# An antibody Fv against the UPF0102 protein Syncc9902_1284

The target, UPF0102 protein Syncc9902_1284 from Synechococcus sp.: MTKQQIQGDRAEEIAFQLLQRKGWVLLDRNWSCRWGELDLVLQKDQRLLVVEVKGRTAQRHDRGGLDAFHSHKRRRLARAINCWRSHHPDAGHQLLQVVLALVNLSGSATRVRWLAIHQLS

The starting Fv: VH: QVQLVQSGAEVKKPGASVKVSCKAFGYDFLVGGIHWVRQAPGQGLEWVGWINPANGRTKYAQKFQGRVTMTRDTSISTAYMELSRLRSDDTAVYYCARLNRNPLTGNGHVWGQGTMVTVSS VL: DIQMTQSPSSVSASVGDRVTIACRASQDVSIYLNWYQQRPGKAPQLLIYAATKLQSGVPSRFSGSGSGTDFTLTINSLQPEDFATYYCQQNISLSWTFGGGTKLEIK

The predicted pose of the binder on its target:
């Protein structure tokens, strides 16, 4: 595994563990189709949560992580989500929430910033 | 019906390599991952690794790192596991498996029939 | 790495008996625990997923319980076809780990 893959795997695990402690049930992880991939798909109280995870080792505070999630990537994510929903009719109709988890892997304490994505179009 | 069909039994000498195939039927091969698990005679189940068929990403058990390579050919819906520098203690049945972690359904769980790999001098 | 400890390693029982098999995870795996039955010469077959849910086609005499780190497979009123080896497996991680297995033998 490359260094970048190891960092991505660690960031994803941290985000998942935090969500699990809040009662979210994992439906899929690292799910792929021809249109893209989804890092985490979770369910809680008839809500569907899609989490994209980005691990960071830079010290720079990133309040603008949403800016790096530009329209091209949002469109690919939307297609991947629609693909997932078509393959999972039991859960695919539930209210959709999409978040970006920015996981700071530097320093002694791991910090996660959660950025809601309200529009994928 | 969802089905995983593996290649036939192999006999190898120590130091050689083996490549086991796993062909998928009855579902979209690009959706979901393929795991590889082995079982030495009279022993328990041991995870070898995983591949994402859509993008070719892999994760290997630390014990096999550097000796195992997992690939796929999406045009024929087939995953491969190659184990190199074989030793006698690599003698085992090798399984491919697809597992759906969705707690809402048990659909999509399937194991291949297994491939016996015998390593003897 | 998440270690799965299964007990007992073997059990001898009679048709009609109730058997309980335990599985302990070295860390919290929530509900992401499967139980498999394996007959000699066959691939493992999924019995229980998400700790407690029966796979389609599995008889109701099988049940799973637990969450977190401690899990139990129970077989009520053993039948001749239930004599096999049983494995627990965590799938909270992509790096699966299995218990050591429990061989169920006819007395």
């Amino acid at each position: 595994m490359t260094k970048q893959q190891i960092q991505g795997d660690r960031a994803e695990e941290i985000a998942f563990q935090l969500l699990q402690r809040k009662g979210w049930v994992l439906l899929d992880r690292n799910w792929s189709c021809r249109w893209g991939e989804l890092d985490l798909v979770l369910q809680k109280d008839q809500r569907l949560l899609v989490v994209e995870v980005k691990g960071r080792t830079a010290q720079r505070h990133d309040r603008g992580g949403l800016d790096a999630f530009h329209s091209h990537k949002r469109r690919r994510l939307a297609r991947a989500i629609n693909c997932w929903r078509s393959h999972h009719p039991d859960a695919g109709h539930q209210l959709l929430q999409v978040v970006l988890a920015l996981v700071n892997l530097s320093g002694s304490a791991t910090r996660v910033r959660w950025l809601a994505i309200h529009q994928l179009s | 019906q969802v089905q995983l069909v593996q290649s036939g039994a192999e006999v190898k000498k120590p130091g050689a390599s083996v490549k086991v195939s796993c062909k998928a039927f009855g579902y979209d091969f690009l959706v979901g991952g393929i795991h590889w698990v082995r079982q030495a005679p009279g022993q328990g189940l041991e995870w070898v690794g995983w591949i994402n068929p859509a993008n070719g990403r892999t994760k290997y058990a630390q014990k096999f790192q550097g000796r195992v390579t997992m690939t796929r050919d999406t045009s024929i819906s087939t995953a491969y596991m190659e184990l190199s520098r074989l030793r006698s203690d690599d003698t085992a049945v090798y399984y491919c498996a697809r597992l759906n972690r969705n707690p809402l359904t048990g659909n999509g769980h399937v194991w291949g029939q297994g491939t016996m790999v015998t390593v003897s001098s | 790495d998440i270690q799965m400890t299964q007990s007992p390693s073997s059990v001898s029982a009679s048709v009609g008996d109730r058997v309980t098999i335990a599985c302990r995870a070295s860390q919290d795996v929530s509900i992401y625990l499967n139980w498999y039955q394996q007959r000699p010469g066959k691939a493992p077959q999924l019995l229980i997923y998400a700790a407690t849910k029966l796979q389609s086609g599995v008889p109701s005499r099988f049940s799973g319980s637990g969450s977190g780190t401690d899990f139990t497979l129970t077989i009520n009123s053993l039948q001749p076809e239930d004599f096999a080896t049983y494995y627990c497996q965590q799938n909270i991680s992509l790096s699966w780990t299995f218990g050591g297995g429990t061989k169920l033998e006819i007395k």

Numbering is sequential along each chain, rather than by an antibody scheme. Antibody residues are labelled heavy or light; all others belong to the target.

The site centred on strand residues between V25 and C33, together with E37. Around them lay loop residues such as R34 and H88, and helical residues including D9, F16, Q20, H87, P89 and D90. At the start, heavy V31 rested against W31, C33 and H87, and heavy R57 formed a salt bridge with E37. Heavy P103 met V25 and L27, while light Y32 and light I92 covered L26 and F16, respectively.

All structures and binding effects here were computed, and would need confirming by experiment. Each trial was made from, and compared with, the best design so far, called the reference.

## The central strand and its flanks

Trial 1, heavy P103→F, brought no appreciable change in predicted binding. The proline in CDR-H3 had lain against V25 and L27. Phenylalanine covered L26, L27 and the target's D28, and its backbone hydrogen-bonded to that of L27. Heavy N102 also reached H88, but heavy R101 left R29. These exchanges may have cancelled out, and proline was retained.

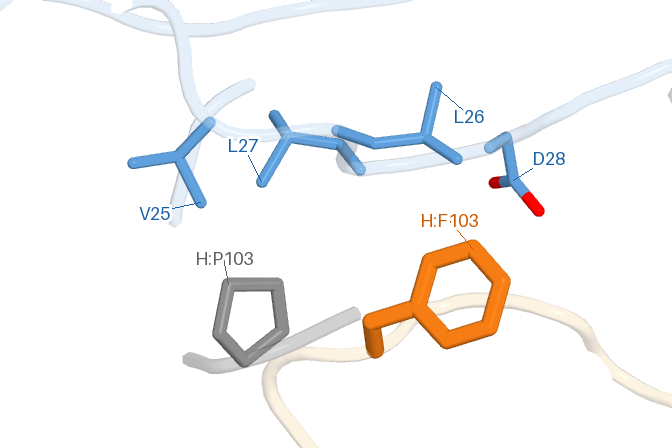
Heavy P103→F beside V25, L26, L27 and D28, with the old side chain gray, the new one orange and target residues blue. Dashes in these pictures mark polar contacts in a single prediction; the description keeps to bonds found in a majority of the models.

In trial 2, the heavy G33→K variant was predicted to gain affinity. Glycine had made no steady contact, whereas lysine hydrogen-bonded to the backbone of N30. A long, flexible side chain ending in a donor is well suited to reaching exposed carbonyls, and this apparently outweighed the loss of the bond between heavy N55 and E37. The variant became the reference.

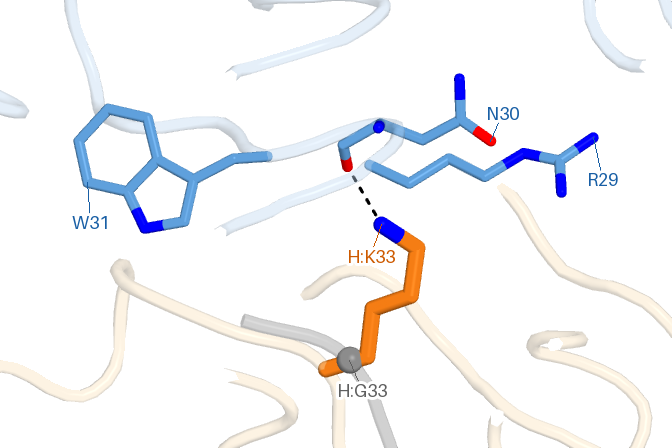
Heavy G33→K with target residues R29, N30 and W31.

Trial 3, heavy R101→Y / light Y32→Q / light Q55→H, was modelled as affinity-neutral. Heavy position 101 traded contact with L26 for a faint touch on H88. Light Q32 lost the tyrosine's hydrogen bond and only grazed L26, and light position 55 remained without a steady partner. The pose shifted, separating heavy L104 from L27, but heavy G32 bonded to the S32 backbone and heavy K33 to the R29 backbone, perhaps in compensation. The reference stood.

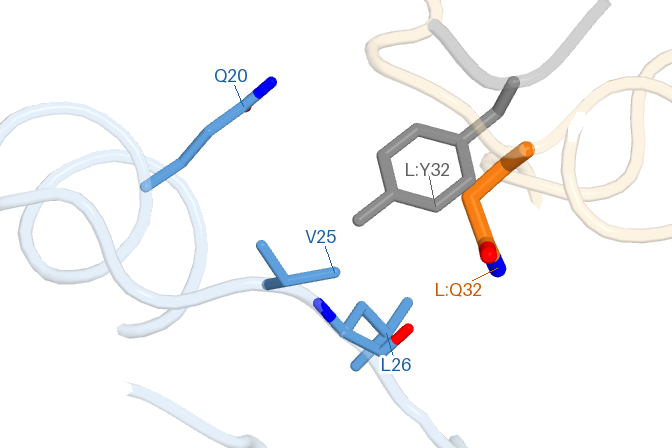
Light Y32→Q with target residues Q20, V25 and L26.

Trial 4, light I92→V, left predicted binding about the same. Both side chains leaned on F16, suggesting that this hydrophobic contact did not need isoleucine's extra carbon. Isoleucine stayed.

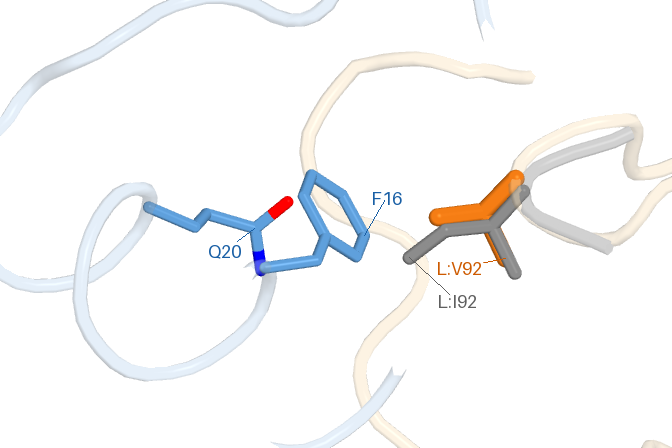
Light I92→V with target residues F16 and Q20.

In trial 5, the heavy K33→F variant was predicted to lose affinity. The ring lay against N30 but could not supply lysine's hydrogen bond to the backbone. Although heavy N55 regained its bond to E37, nonpolar bulk seemed a poor replacement for a donor here, and lysine was kept.

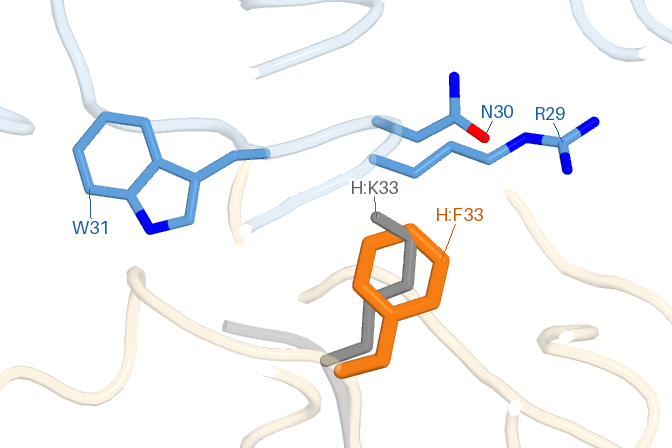
Heavy K33→F with target residues R29, N30 and W31.

Trial 6, heavy K33→Q / heavy N102→L / light Y32→I, was computed to be affinity-reducing. Heavy Q33 preserved the bond to the N30 backbone, though without a charge, and heavy L102 turned a marginal contact with L27 into close packing. Light I32 still met L26 but no longer bonded to its backbone. Weaker polar interactions might explain the result, but no single substitution could be blamed, and all were discarded.

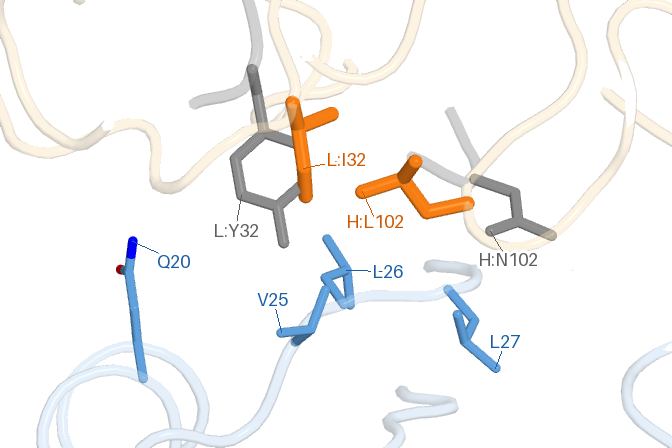
Heavy N102→L / light Y32→I with target residues Q20, V25, L26 and L27.

## Around H87 and N30

Trial 7, heavy D28→T, gave a worse predicted binder and was dropped. Aspartate and threonine each only brushed H87, so the local contacts did not explain the decline. Farther away, heavy R101 lost L26 and heavy L104 lost L27, which suggested an indirect effect on how CDR-H3 was seated.

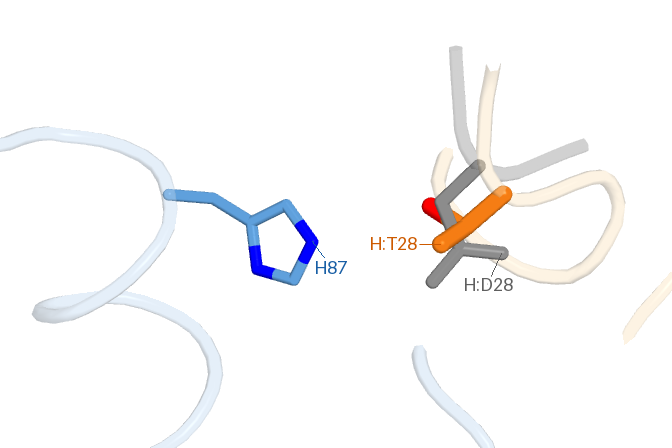
Heavy D28→T with target residue H87.

In trial 8, the light L94→D variant was expected to keep roughly the affinity of the reference. Leucine had rested on N30, whereas aspartate only skimmed R29, forming no salt bridge despite the opposite charges. The leucine contact therefore seemed to contribute little. The reference was unchanged.

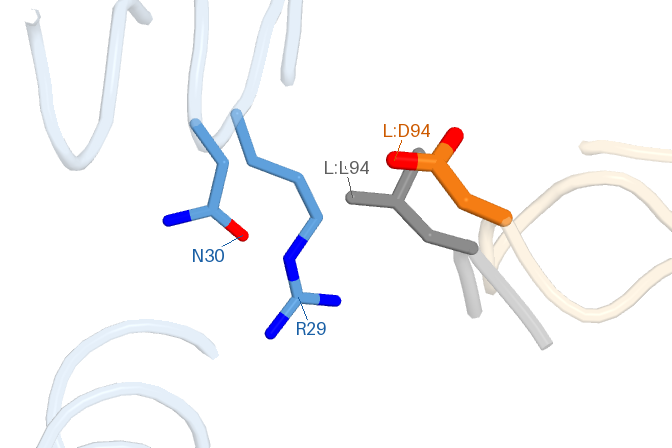
Light L94→D with target residues R29 and N30.

Trial 9, heavy V31→N, was modelled as strongly affinity-reducing. Valine had nestled among W31, C33 and H87, but the asparagine variant could not be placed reliably on the target, leaving its contacts unknown. Burying an amide among these rings and the cysteine would plausibly cost hydration that valine never had to give up. Valine was retained.

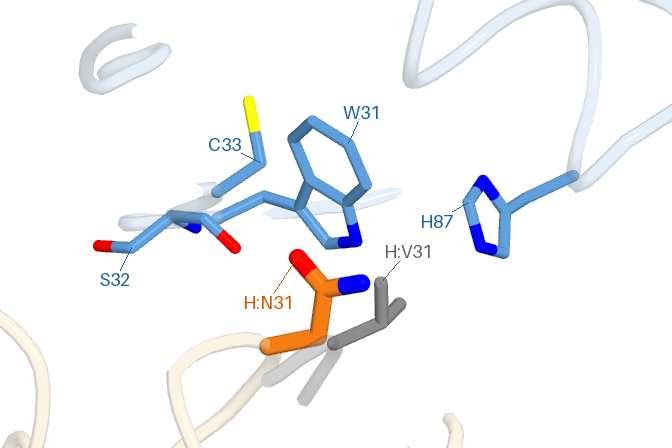
Heavy V31→N with target residues W31, S32, C33 and H87.

Trial 10, heavy D28→Q, weakened predicted binding. Glutamine both lay against H87 and hydrogen-bonded to it, where aspartate had scarcely reached it. Heavy K33 also gained a salt bridge with E37, while heavy R101 lost L26. Threonine and glutamine had each removed a negative charge and disturbed that L26 contact, and either effect may have mattered more than touching H87. Aspartate stayed.

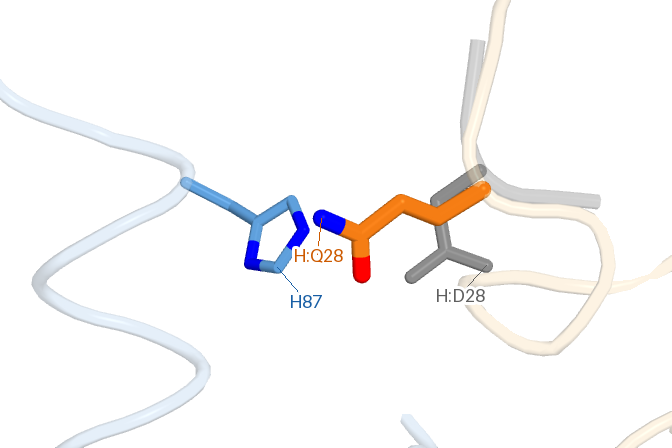
Heavy D28→Q with target residue H87.

## The light-chain loops and CDR-H3

In trial 11, the light Y32→K variant was predicted to gain affinity. Tyrosine had covered L26 and bonded to its backbone; lysine bonded to the backbone of L27 instead, and the pose shifted. Heavy R101 and heavy L104 left L26 and L27, while heavy N102 met H87, heavy P103 met P89, and heavy K33 added a bond to the R29 backbone. The benefit may have come from this wider reseating as much as from the lysine's own bond. This variant became the reference.

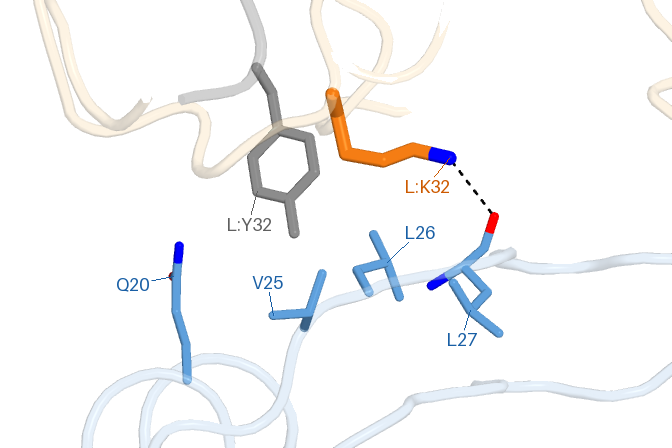
Light Y32→K with target residues Q20, V25, L26 and L27.

Trial 12, heavy K33→H / heavy N100→P / light K32→Y, was computed to be affinity-reducing. Heavy H33 stayed against N30 but lacked lysine's bonds to the R29 and N30 backbone, and heavy P100 lost asparagine's faint contacts with H87 and H88. Light Y32 returned to L26, and as the pose shifted, heavy P103 moved from P89 back to L27. Removing both lysines was a plausible cause, though their effects could not be separated from the proline's. The reference stood.

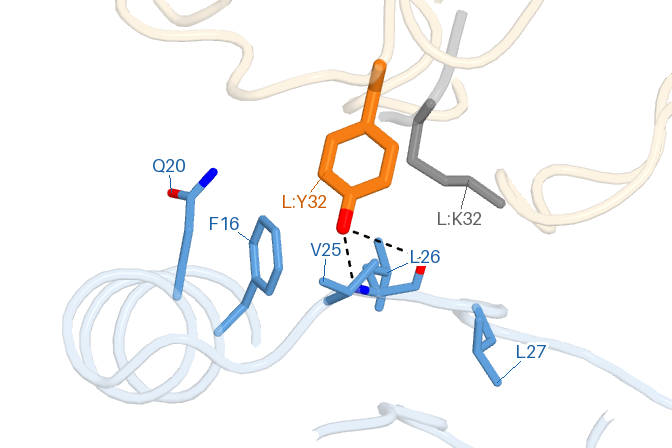
Light K32→Y with target residues F16, Q20, V25, L26 and L27.

Trial 13, light I92→V on the newer reference, again made little difference to predicted binding. Valine preserved the contact with F16, so the tolerance seen earlier held in the shifted pose. Isoleucine was kept.

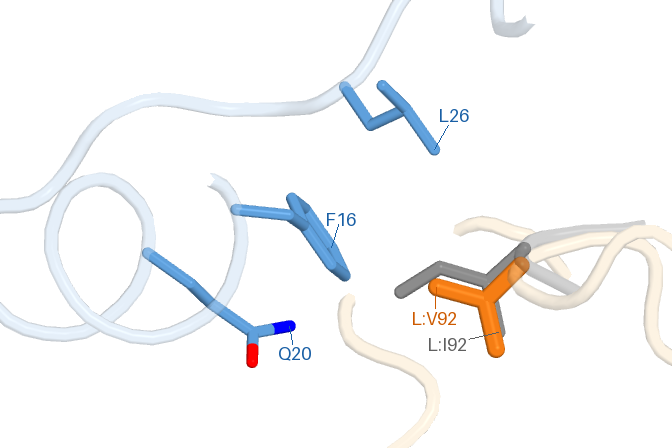
Light I92→V with target residues F16, Q20 and L26.

In trial 14, the heavy R101→Y / light D28→L / light L94→V variant was predicted to gain affinity. Heavy R101 had by now formed a salt bridge with D90; tyrosine replaced it with a hydrogen bond and also lay against H88. Light L28 settled onto Q20, which aspartate had hardly reached, and light V94 kept R29 while releasing N30. Heavy W50 and heavy N52 engaged N30 as heavy K33 lost its bond there, heavy A54 met C33, and heavy N102 left H87.

The tyrosine had also appeared in the neutral trial 3, so its value may have depended on its surroundings, or the gain may have come from the light chain. All three substitutions entered the reference together.

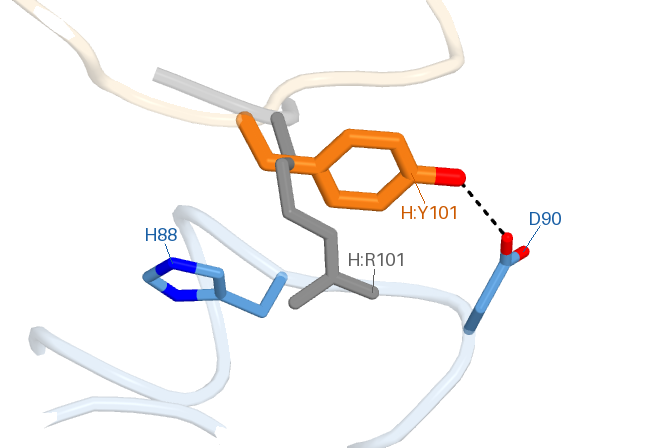
Heavy R101→Y with target residues H88 and D90.

Trial 15, heavy N100→S / heavy Y101→I / light I92→P, was modelled as strongly affinity-reducing. Heavy S100 made no steady contact where asparagine had brushed W31, H87 and H88. Heavy I101 gave up H88 and D90 for glancing contacts with the target's L27, D28 and W31. Light P92 lost both the F16 contact and the backbone hydrogen bond to R29, perhaps because proline constrained the loop. The pose shifted, and the salt bridge between heavy K59 and D9 broke. With so much lost together, no single cause could be assigned, and the variant was discarded.

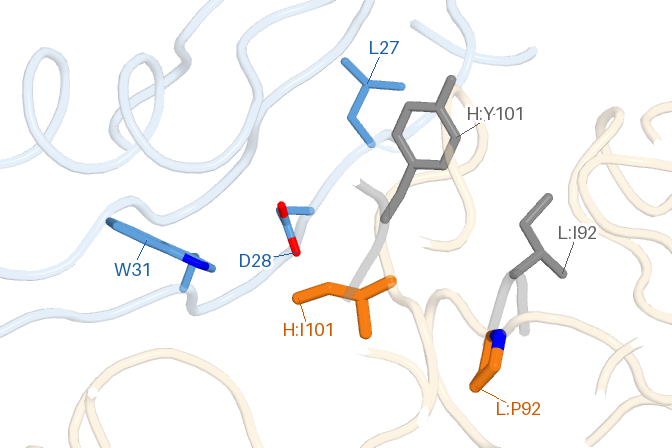
Heavy Y101→I / light I92→P with target residues L27, D28 and W31, the old binder laid onto the new pose.

## The interface as a whole

The best design was that of trial 14, carrying heavy G33→K / heavy R101→Y / light D28→L / light Y32→K / light L94→V. It was predicted to bind far better than the starting Fv, with moderate confidence in the modelled interface.

Its sequence: VH: QVQLVQSGAEVKKPGASVKVSCKAFGYDFLVGKIHWVRQAPGQGLEWVGWINPANGRTKYAQKFQGRVTMTRDTSISTAYMELSRLRSDDTAVYYCARLNYNPLTGNGHVWGQGTMVTVSS VL: DIQMTQSPSSVSASVGDRVTIACRASQLVSIKLNWYQQRPGKAPQLLIYAATKLQSGVPSRFSGSGSGTDFTLTINSLQPEDFATYYCQQNISVSWTFGGGTKLEIK

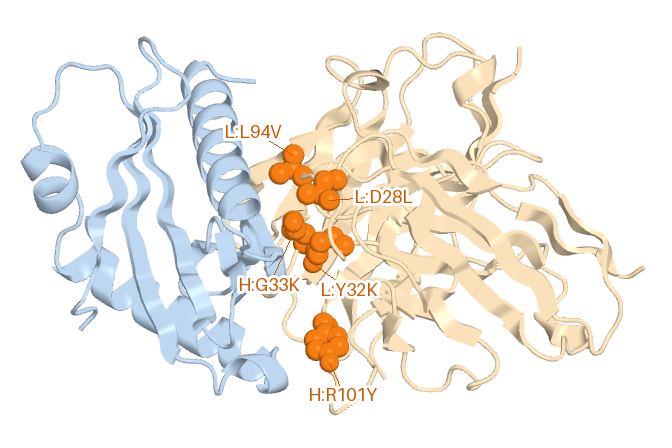
The final complex, target pale blue and binder pale orange, with side chains that differ from the start as orange spheres.

The predictions favored long, positively charged donors facing the backbone of the target's central strand: lysine at heavy 33 for R29 or N30, and at light 32 for L27. They also favored a compact hydrophobic side chain at heavy 31, against W31 and H87, and aspartate at heavy 28 despite its slight contact. Each of these preferences was supported by a single substitution.

Tyrosine at heavy 101, spanning H88 and D90, was favored only as part of a set with leucine at light 28 and valine at light 94. Light 92 accepted either isoleucine or valine against F16. The salt bridges from heavy R57 to E37 and heavy K59 to D9 belonged to the final model, but neither position was varied.

The predictions argued against asparagine at heavy 31, phenylalanine at heavy 33 and neutral replacements at heavy 28, even one that added contacts. Less certainly, since these came in combinations, they also discouraged proline at light 92 or heavy 100, and isoleucine in place of the tyrosine at heavy 101.